# Fitting a nanobody to the helices, strands and loops of an SRPBCC protein

A surface that mixes oily and polar groups poses a chemical problem: a binder has to cover the hydrophobic side chains without cutting their charged neighbors off from water and leaving them unpaired. The target here, an SRPBCC domain-containing protein from an unclassified Flavobterium, offered such a site, with aromatic rings and a methionine among acidic loops.

Target sequence: MITVQNTINASIDTVWDFWTLPEHIVNWNIPSPDWHNPYAENDLKVGGKFKYTMGTKDGSMGFDFEGTYTKVDHHALIAYKLLDNRTGIVRFETAGSTVKIAETFEPEKENSEALQEQFLKGVIANFKAYVESFNRNTQI

Starting nanobody (VHH): QVQLVESGGGLVQPRGSLRLSCAASGFTESIMLMSWYRQAPGKEREMVSTILNFLPGTNYSDSVKGRFTISRDNAKNTVYLHMNSLKPEDTAVYYCNAQTFTENPWGQGTQVTVSS

A model of the two together, with the target as the first chain:
């Protein structure tokens, strides 16, 4: 199991909505600027399905990240199972005006675990930047 | 400094086979994917095949599907293009390309010539 975490300077309402809504997912779910995420669907409930299409902007490669949710605790936890039965958990922990997001997942066995971790680190870093640029006014 | 060095090109008869190699060195970042491109005289460079380094995944242009196979050896930081059933239209300079999180360098190319 590999864990990637980051701290997001935004409310749990904002972090949760931006993590889970397809209209936001298509904007942040990339590891670097050479990638894009042209499609997302997300039925956020136990037994619901998700599918995010990711690829390089030049069209040389693409793949779908897809699976089924096994647990959904609103504002706290999302658990999933991929098509190959690998599992993952996303935890949301609120501390004052920030949220710690931590994703723990089973890596694919025949490919570099370090690269899989680094890819997810890039994605979550991009999520942080996206949320914080959008939610630039967290005080009244 | 980063380098991609292609090898294995040459002259081959139609319906023949070749294996190209691309050795990567000097990279300080992990390589997310590697690709083969080709350029025939007077033509634009085109994607031939791509392989992911962090998940199972390959892609092929329609013109080479079923004839070419991309593979990698992570211990040697090397990608291969196995070319079978070669045709005169496969004649081109074949280029290796790598993508990291910050860079997208190219090799110098290796010539493949399929006699007509």
């Amino acid at each position: 199991m590999i864990t990637v975490q980051n701290t997001i300077n935004a409310s749990i309402d904002t972090v949760w909505d931006f993590w889970t809504l397809p209209e936001h997912i298509v904007n942040w779910n990339i590891p670097s600027p050479d990638w894009h995420n042209p499609y997302a669907e997300n039925d956020l409930k136990v037994g619901g399905k998700f599918k995010y299409t990711m690829g390089t902007k030049d069209g040389s490669m693409g793949f779908d990240f897809e699976g089924t949710y096994t647990k959904v605790d609103h504002h706290a936890l999302i658990a999933y199972k991929l098509l190959d039965n690998r599992t993952g958990i996303v935890r949301f922990e609120t501390a004052g005006s920030t949220v710690k997001i931590a994703e723990t997942f089973e890596p694919e066995k025949e490919n570099s675990e370090a690269l899989q971790e680094q890819f997810l680190k890039g994605v979550i870093a991009n999520f942080k930047a996206y949320v914080e640029s959008f939610n630039r006014n967290t005080q009244i | 400094q980063v380098q991609l060095v292609e090898s294995g090109g040459g002259l081959v008869q139609p319906r023949g086979s070749l294996r190209l190699s691309c050795a990567a060195s000097g990279f300080t970042e992990s390589i997310m994917l590697m690709s083969w491109y080709r350029q025939a005289p007077g033509k634009e460079r085109e994607m031939v095949s791509t392989i992911l380094n962090f998940l199972p995944g390959t892609n092929y242009s329609d013109s080479v599907k079923g004839r070419f196979t991309i593979s990698r050896d992570n211990a040697k930081n090397t990608v291969y293009l196995h070319m079978n059933s070669l045709k005169p239209e496969d004649t081109a300079v074949y280029y290796c390309n790598a993508q990291t999180f910050t860079e997208n360098p190219w090799g110098q190319g290796t010539q493949v010539t399929v006699s007509s």

All structures and outcomes below were computed predictions, and none came from a lab measurement. Numbering runs sequentially along each chain, without an antibody scheme. A script chose the mutations, all in the binder, and applied each set to the running best.

## CDR2 and the neighboring loops

The prediction for Leu52→Tyr, Pro56→Leu and Gly57→Ile was greatly impaired binding relative to the start. In CDR2, Leu52 had rested on target Met61, Gly57 had grazed it, and Pro56 had leaned on target Glu108. The design could not be placed reliably, perhaps because larger side chains crowded the site or the loop needed its proline and glycine for shape.

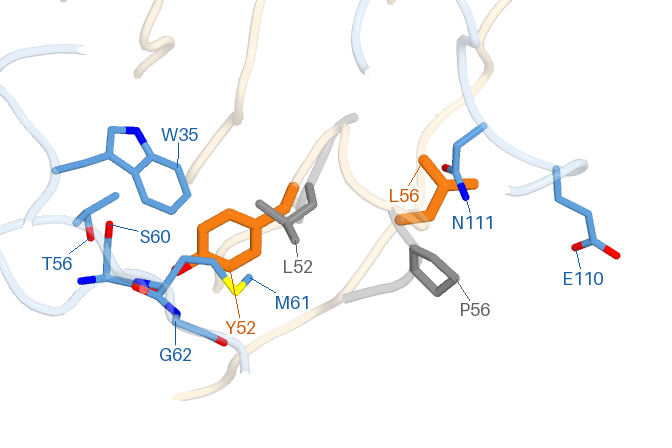
Leu52→Tyr and Pro56→Leu overlaid on the earlier pose, with old side chains gray, new ones orange and target residues, including Trp35 and Met61, blue. Throughout, dashed lines are the polar contacts of just the one model drawn; the text goes by what most predictions agree on, which may be fewer bonds.

Predicted binding by the Asn53→Thr and Phe101→His design trailed the start by a wide margin. Asn53 had only skimmed the target, whereas Phe101 in CDR3 had covered target Pro31, Leu115, Gln118 and Phe119. No dependable pose emerged, and the smaller, more polar histidine was a plausible mismatch for that mostly oily patch.

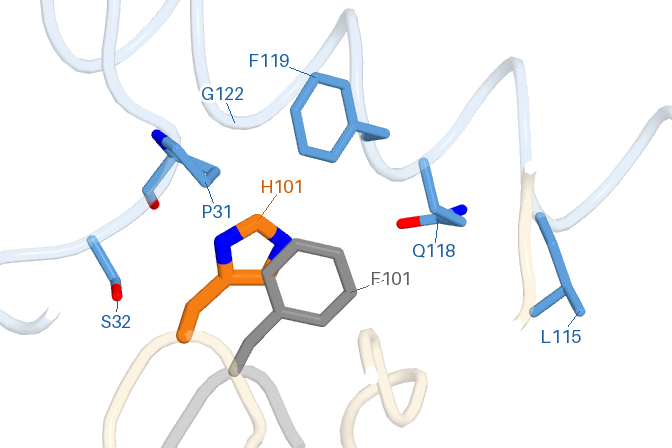
Phe101→His beside target Pro31, Leu115, Gln118 and Phe119.

Introduced together, Ser30→Ala and Thr50→Ile were a large setback for modelled binding. Ser30 in CDR1 had lain against target Leu115, while Thr50 had touched target Met61 and hydrogen-bonded to the backbone of target Ser60. An isoleucine side chain cannot make that bond, which may be why the pose became uncertain.

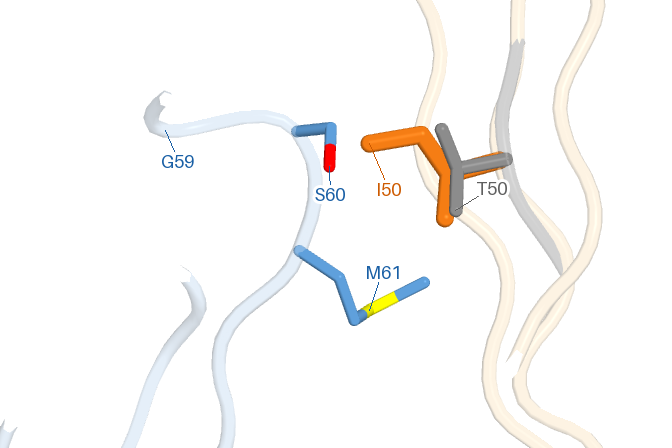
Thr50→Ile overlaid on the earlier pose, near target Ser60 and Met61.

## Around target Phe63 and Trp35

For Met32→Leu with Leu55→Gln, the prediction was improved binding, and this design became the running best. Leu32 only brushed target Phe119, where methionine had packed, and Gln55 kept target Phe63 but released Glu108. Elsewhere, binder Leu52 reached target Phe63, and binder Ser30 and Asn104 gained hydrogen bonds to target Gln118 and Asp34, while binder Phe54 lost its backbone bond to target Gln116. The benefit may have come from this resettling.

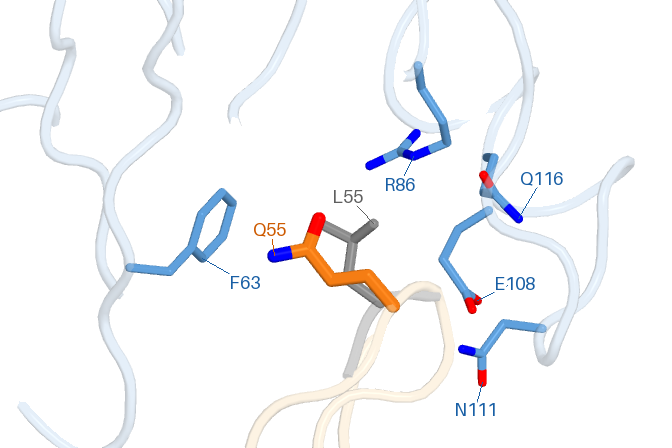
Leu55→Gln beside target Phe63 and Glu108.

Computed binding by the Gln55→Leu and Gly57→Lys design resembled that of the running best, so neither mutation was kept. Leu55 regained target Glu108, and Lys57 lay against target Met61, which glycine had hardly reached. Losing the bond from binder Asn104 to target Asp34 may have offset those gains.

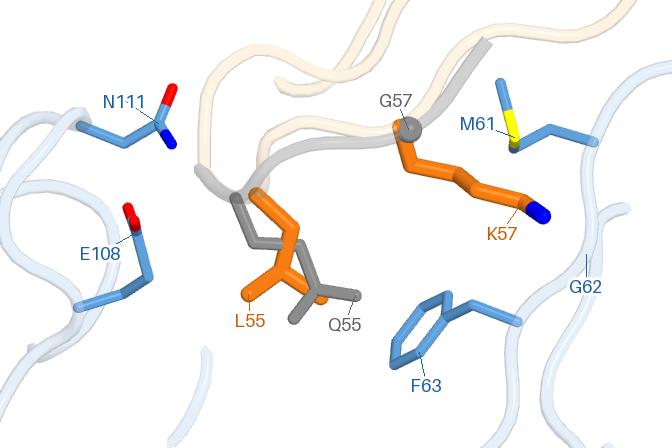
Gln55→Leu and Gly57→Lys beside target Met61, Phe63 and Glu108.

Leu32→Met with Gln99→Leu was a severe setback for predicted binding. Leu32 had touched the target lightly, and Gln99 in CDR3 had hydrogen-bonded to target Trp35. Leucine could not replace that bond, but without a trustworthy pose the cause stayed open.

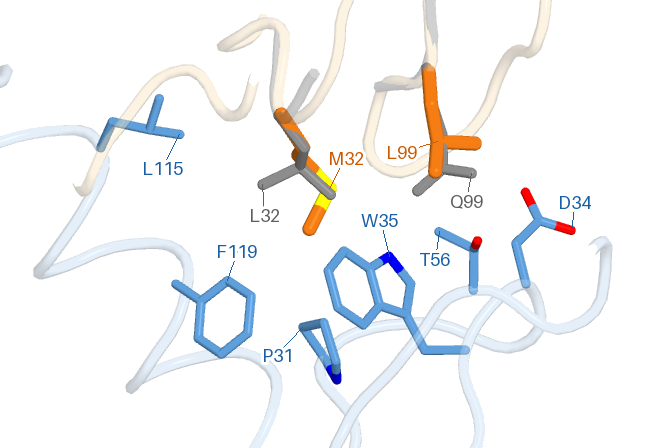
Gln99→Leu and Leu32→Met overlaid on the earlier pose, near target Asp34, Trp35 and Phe119.

The calculation for Asn53→Phe with Gln99→Leu indicated impaired binding. The nanobody adopted a different pose, in which Leu99 met target Lys128 and Ala129 in place of Trp35, and position 53 went from glancing contacts to no consistent partner. The design therefore said little about how either side chain would fit the original site.

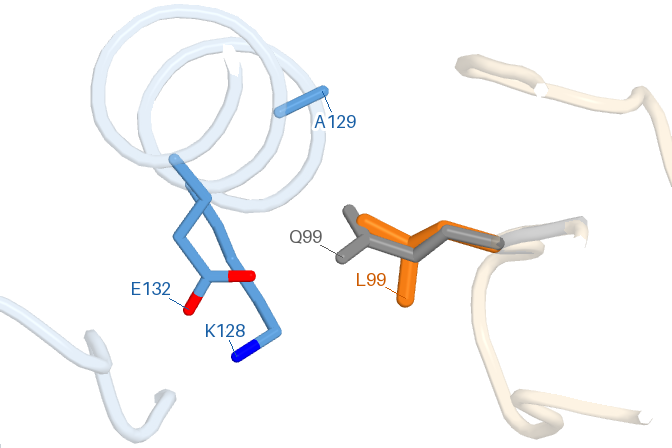
Gln99→Leu near target Lys128 and Ala129, with the old binder overlaid on the new pose.

Predicted binding with Ser30→Asn, Asn53→Phe and Gln55→Leu surpassed that of the running best, and all three were carried forward. Leu55 again spanned target Phe63 and Glu108, while Phe53 skimmed target Asn111, Ser112 and Leu115 as asparagine had. Position 30 lost its hydrogen bond to target Gln118, and binder Leu52 and Phe101 slipped off target Phe63 and Pro31, respectively. These contacts did not readily explain the gain.

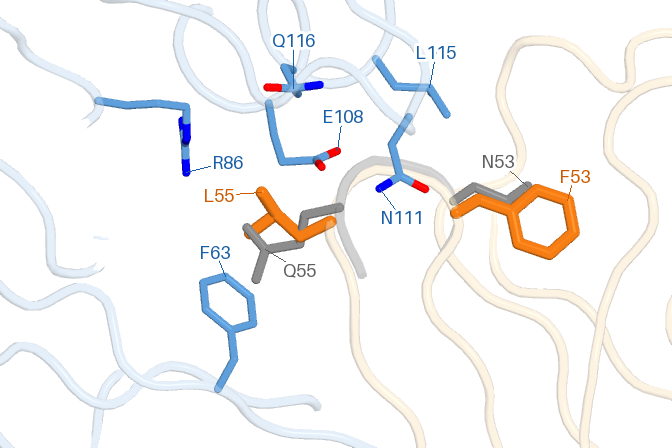
Gln55→Leu and Asn53→Phe beside target Phe63, Glu108, Asn111 and Leu115.

## The aromatic patch and its polar rim

Together, Phe54→Tyr, Pro56→Gly and Phe101→Asp were a major setback for computed binding. The two phenylalanines had shared target Phe119, with Phe54 also covering target Trp35, Phe63 and Leu115, and Pro56 had met target Glu108. No reliable pose remained. Burying a hydroxyl and a negative charge was probably costly, and glycine may have loosened the loop.

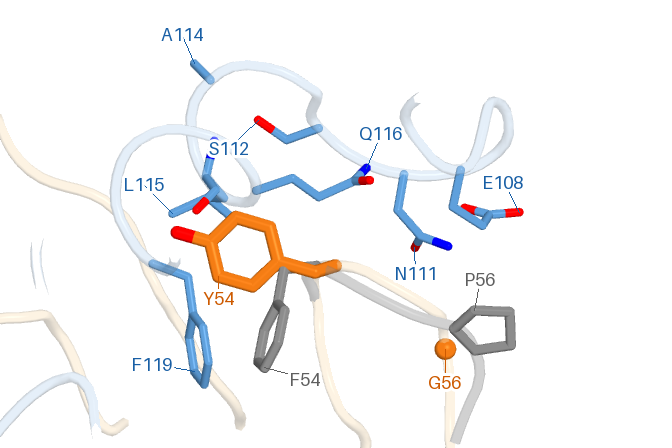
Phe54→Tyr and Pro56→Gly overlaid on the earlier pose, near target Glu108, Leu115 and Phe119.

The prediction for Leu52→Ile with Leu55→Ala was sharply impaired binding. Ile52 still rested on target Met61, but Ala55 lost target Phe63 and scarcely reached Glu108, which binder Pro56 also left. Binder Phe101 picked up target Pro31 and Leu115, apparently without compensating. Alanine's short reach seemed the likelier problem, although it was not tested alone.

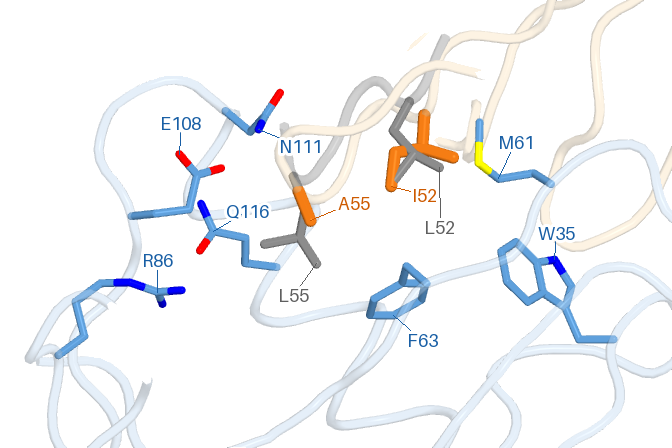
Leu55→Ala and Leu52→Ile beside target Met61, Phe63 and Glu108.

Modelled binding by the Pro56→Ile and Phe101→His design fell far behind the running best. Pro56 had sat against target Glu108 and Phe101 against target Gln118 and Phe119, but their replacements could not be placed with confidence. Histidine had now fared poorly alongside different mutations, suggesting that this helix preferred a nonpolar ring.

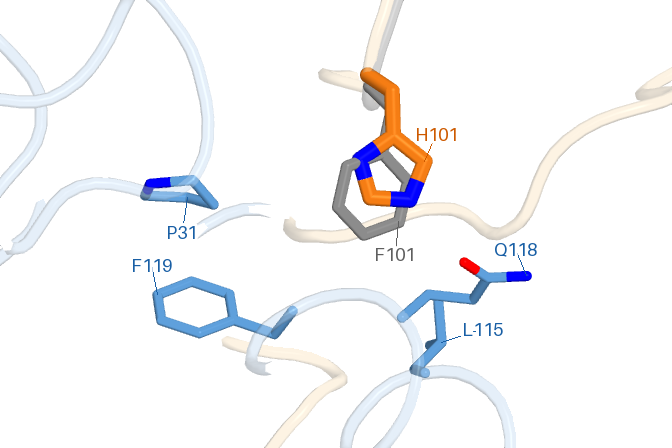
Phe101→His overlaid on the earlier pose, near target Gln118 and Phe119.

Introduced into this binder, Phe53→Asn, Leu55→Arg and Asn104→Ser dealt predicted binding a heavy blow. Phe53 and Asn104 had made only glancing contacts, while Leu55 had packed against target Phe63 and Glu108. Arginine might have paired with that glutamate, but no convincing pose appeared, possibly because its charge sat badly beside the aromatic ring.

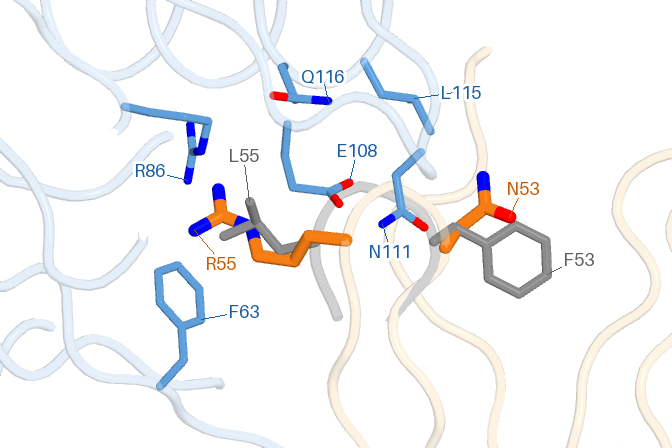
Leu55→Arg and Phe53→Asn overlaid on the earlier pose, near target Phe63, Arg86 and Glu108.

The calculation for Thr50→His, Pro56→Lys and Gln99→Arg pointed to much weaker binding. Thr50 and Gln99 had hydrogen-bonded to target Ser60 and Trp35, and Pro56 had bordered target Glu108. The new pose was unresolved, so I could only infer that bulkier side chains disturbed this fit, despite the acidic residues nearby.

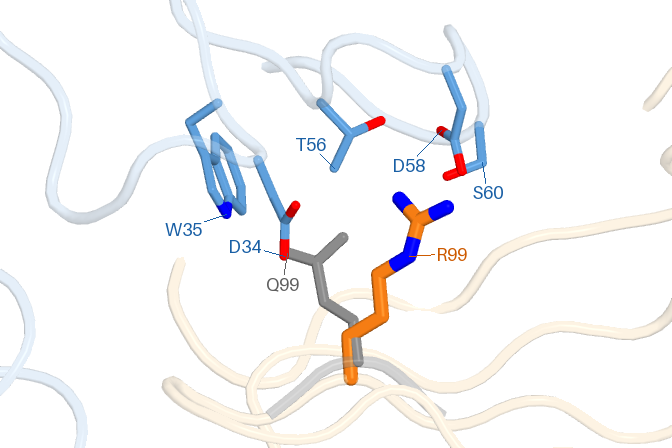
Gln99→Arg overlaid on the earlier pose, near target Asp34, Trp35 and Asp58.

Expected binding with Phe54→Leu, Asn59→Leu and Gln99→Ile lagged far behind the running best. The mutations removed a ring from the target's aromatic patch, along with the side chains that had hydrogen-bonded to the target's Ser60 backbone and Trp35. Any of these losses could have contributed, and no firm pose was available to separate them.

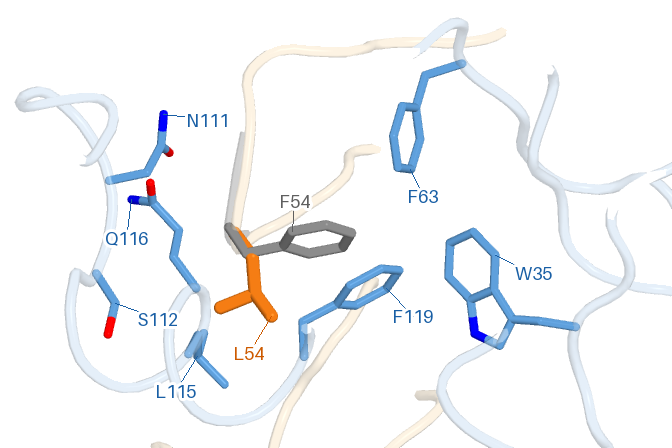
Phe54→Leu overlaid on the earlier pose, near target Trp35, Phe63, Leu115 and Phe119.

## Beside target Asp34 and Met61

Gly57→Lys with Gln99→Leu was an improvement for predicted binding and became the running best. Lys57 settled against target Met61, which glycine had only grazed, and Leu99 kept target Asp34 while trading the hydrogen bond to target Trp35 for packing. Binder Leu32, Leu33 and Leu52 also closed onto target Trp35, Met61 and Phe63, respectively, suggesting a snugger hydrophobic fit. Since Leu99 had appeared in losing designs too, its effect probably depended on the surrounding sequence.

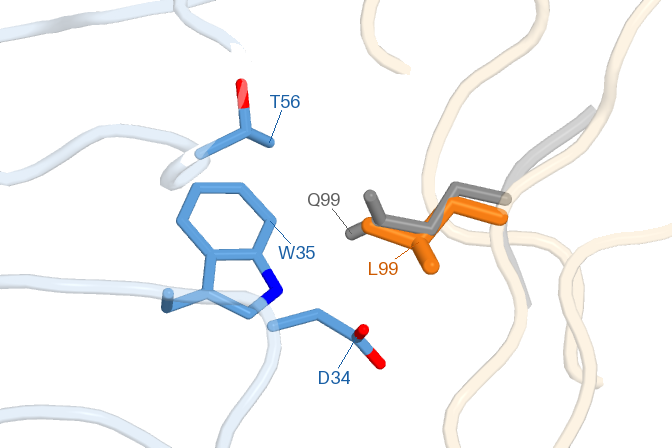
Gln99→Leu beside target Asp34, Trp35 and Thr56.

The prediction for Lys57→Gly with Leu99→Ile was essentially unaltered binding, and the running best stayed. Gly57 largely let go of target Met61, and Ile99 kept target Asp34 while exchanging Trp35 for Thr56. Binder Leu32 gained target Phe119 as binder Leu52 lost target Phe63. Lysine thus seemed dispensable, at least with isoleucine at position 99.

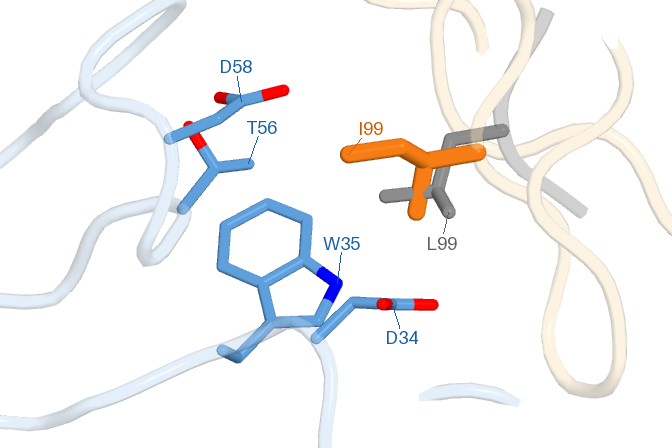
Leu99→Ile beside target Asp34, Trp35 and Thr56.

## The whole interface

The overall best design carried Ser30→Asn, Met32→Leu, Asn53→Phe, Gly57→Lys and Gln99→Leu. It was predicted to bind far better than the start, with a confidently modelled interface.

Final sequence: QVQLVESGGGLVQPRGSLRLSCAASGFTENILLMSWYRQAPGKEREMVSTILFFLPKTNYSDSVKGRFTISRDNAKNTVYLHMNSLKPEDTAVYYCNALTFTENPWGQGTQVTVSS

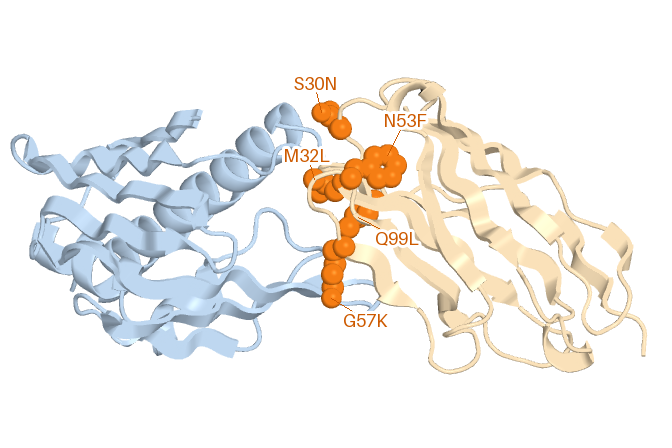
The final complex, with the target pale blue, the binder pale orange and side chains that differ from the start as orange spheres.

The predictions favored a hydrophobic center: binder Phe54 against target Phe63, Leu115 and Phe119, binder Phe101 against target Gln118 and Phe119, and binder leucines 32, 33 and 52 across target Trp35, Met61 and Phe63. Binder position 55 did best with enough length to reach target Phe63, as leucine or glutamine, with Pro56 beside it. Position 99 accepted leucine or isoleucine in a suitable background.

Around that center, the favored design kept small polar side chains, with binder Thr50 and Asn59 bonding to the target's Ser60 backbone, and binder Asn30 to target Gln118. Framework Tyr37 added a bond to target Asp58. The predictions disfavored designs that replaced Phe54, Phe101, Leu52 or Pro56, put alanine or arginine at 55, or gave up Thr50 or Asn59. Because the mutations always came in groups, those warnings apply most firmly to the combinations tried.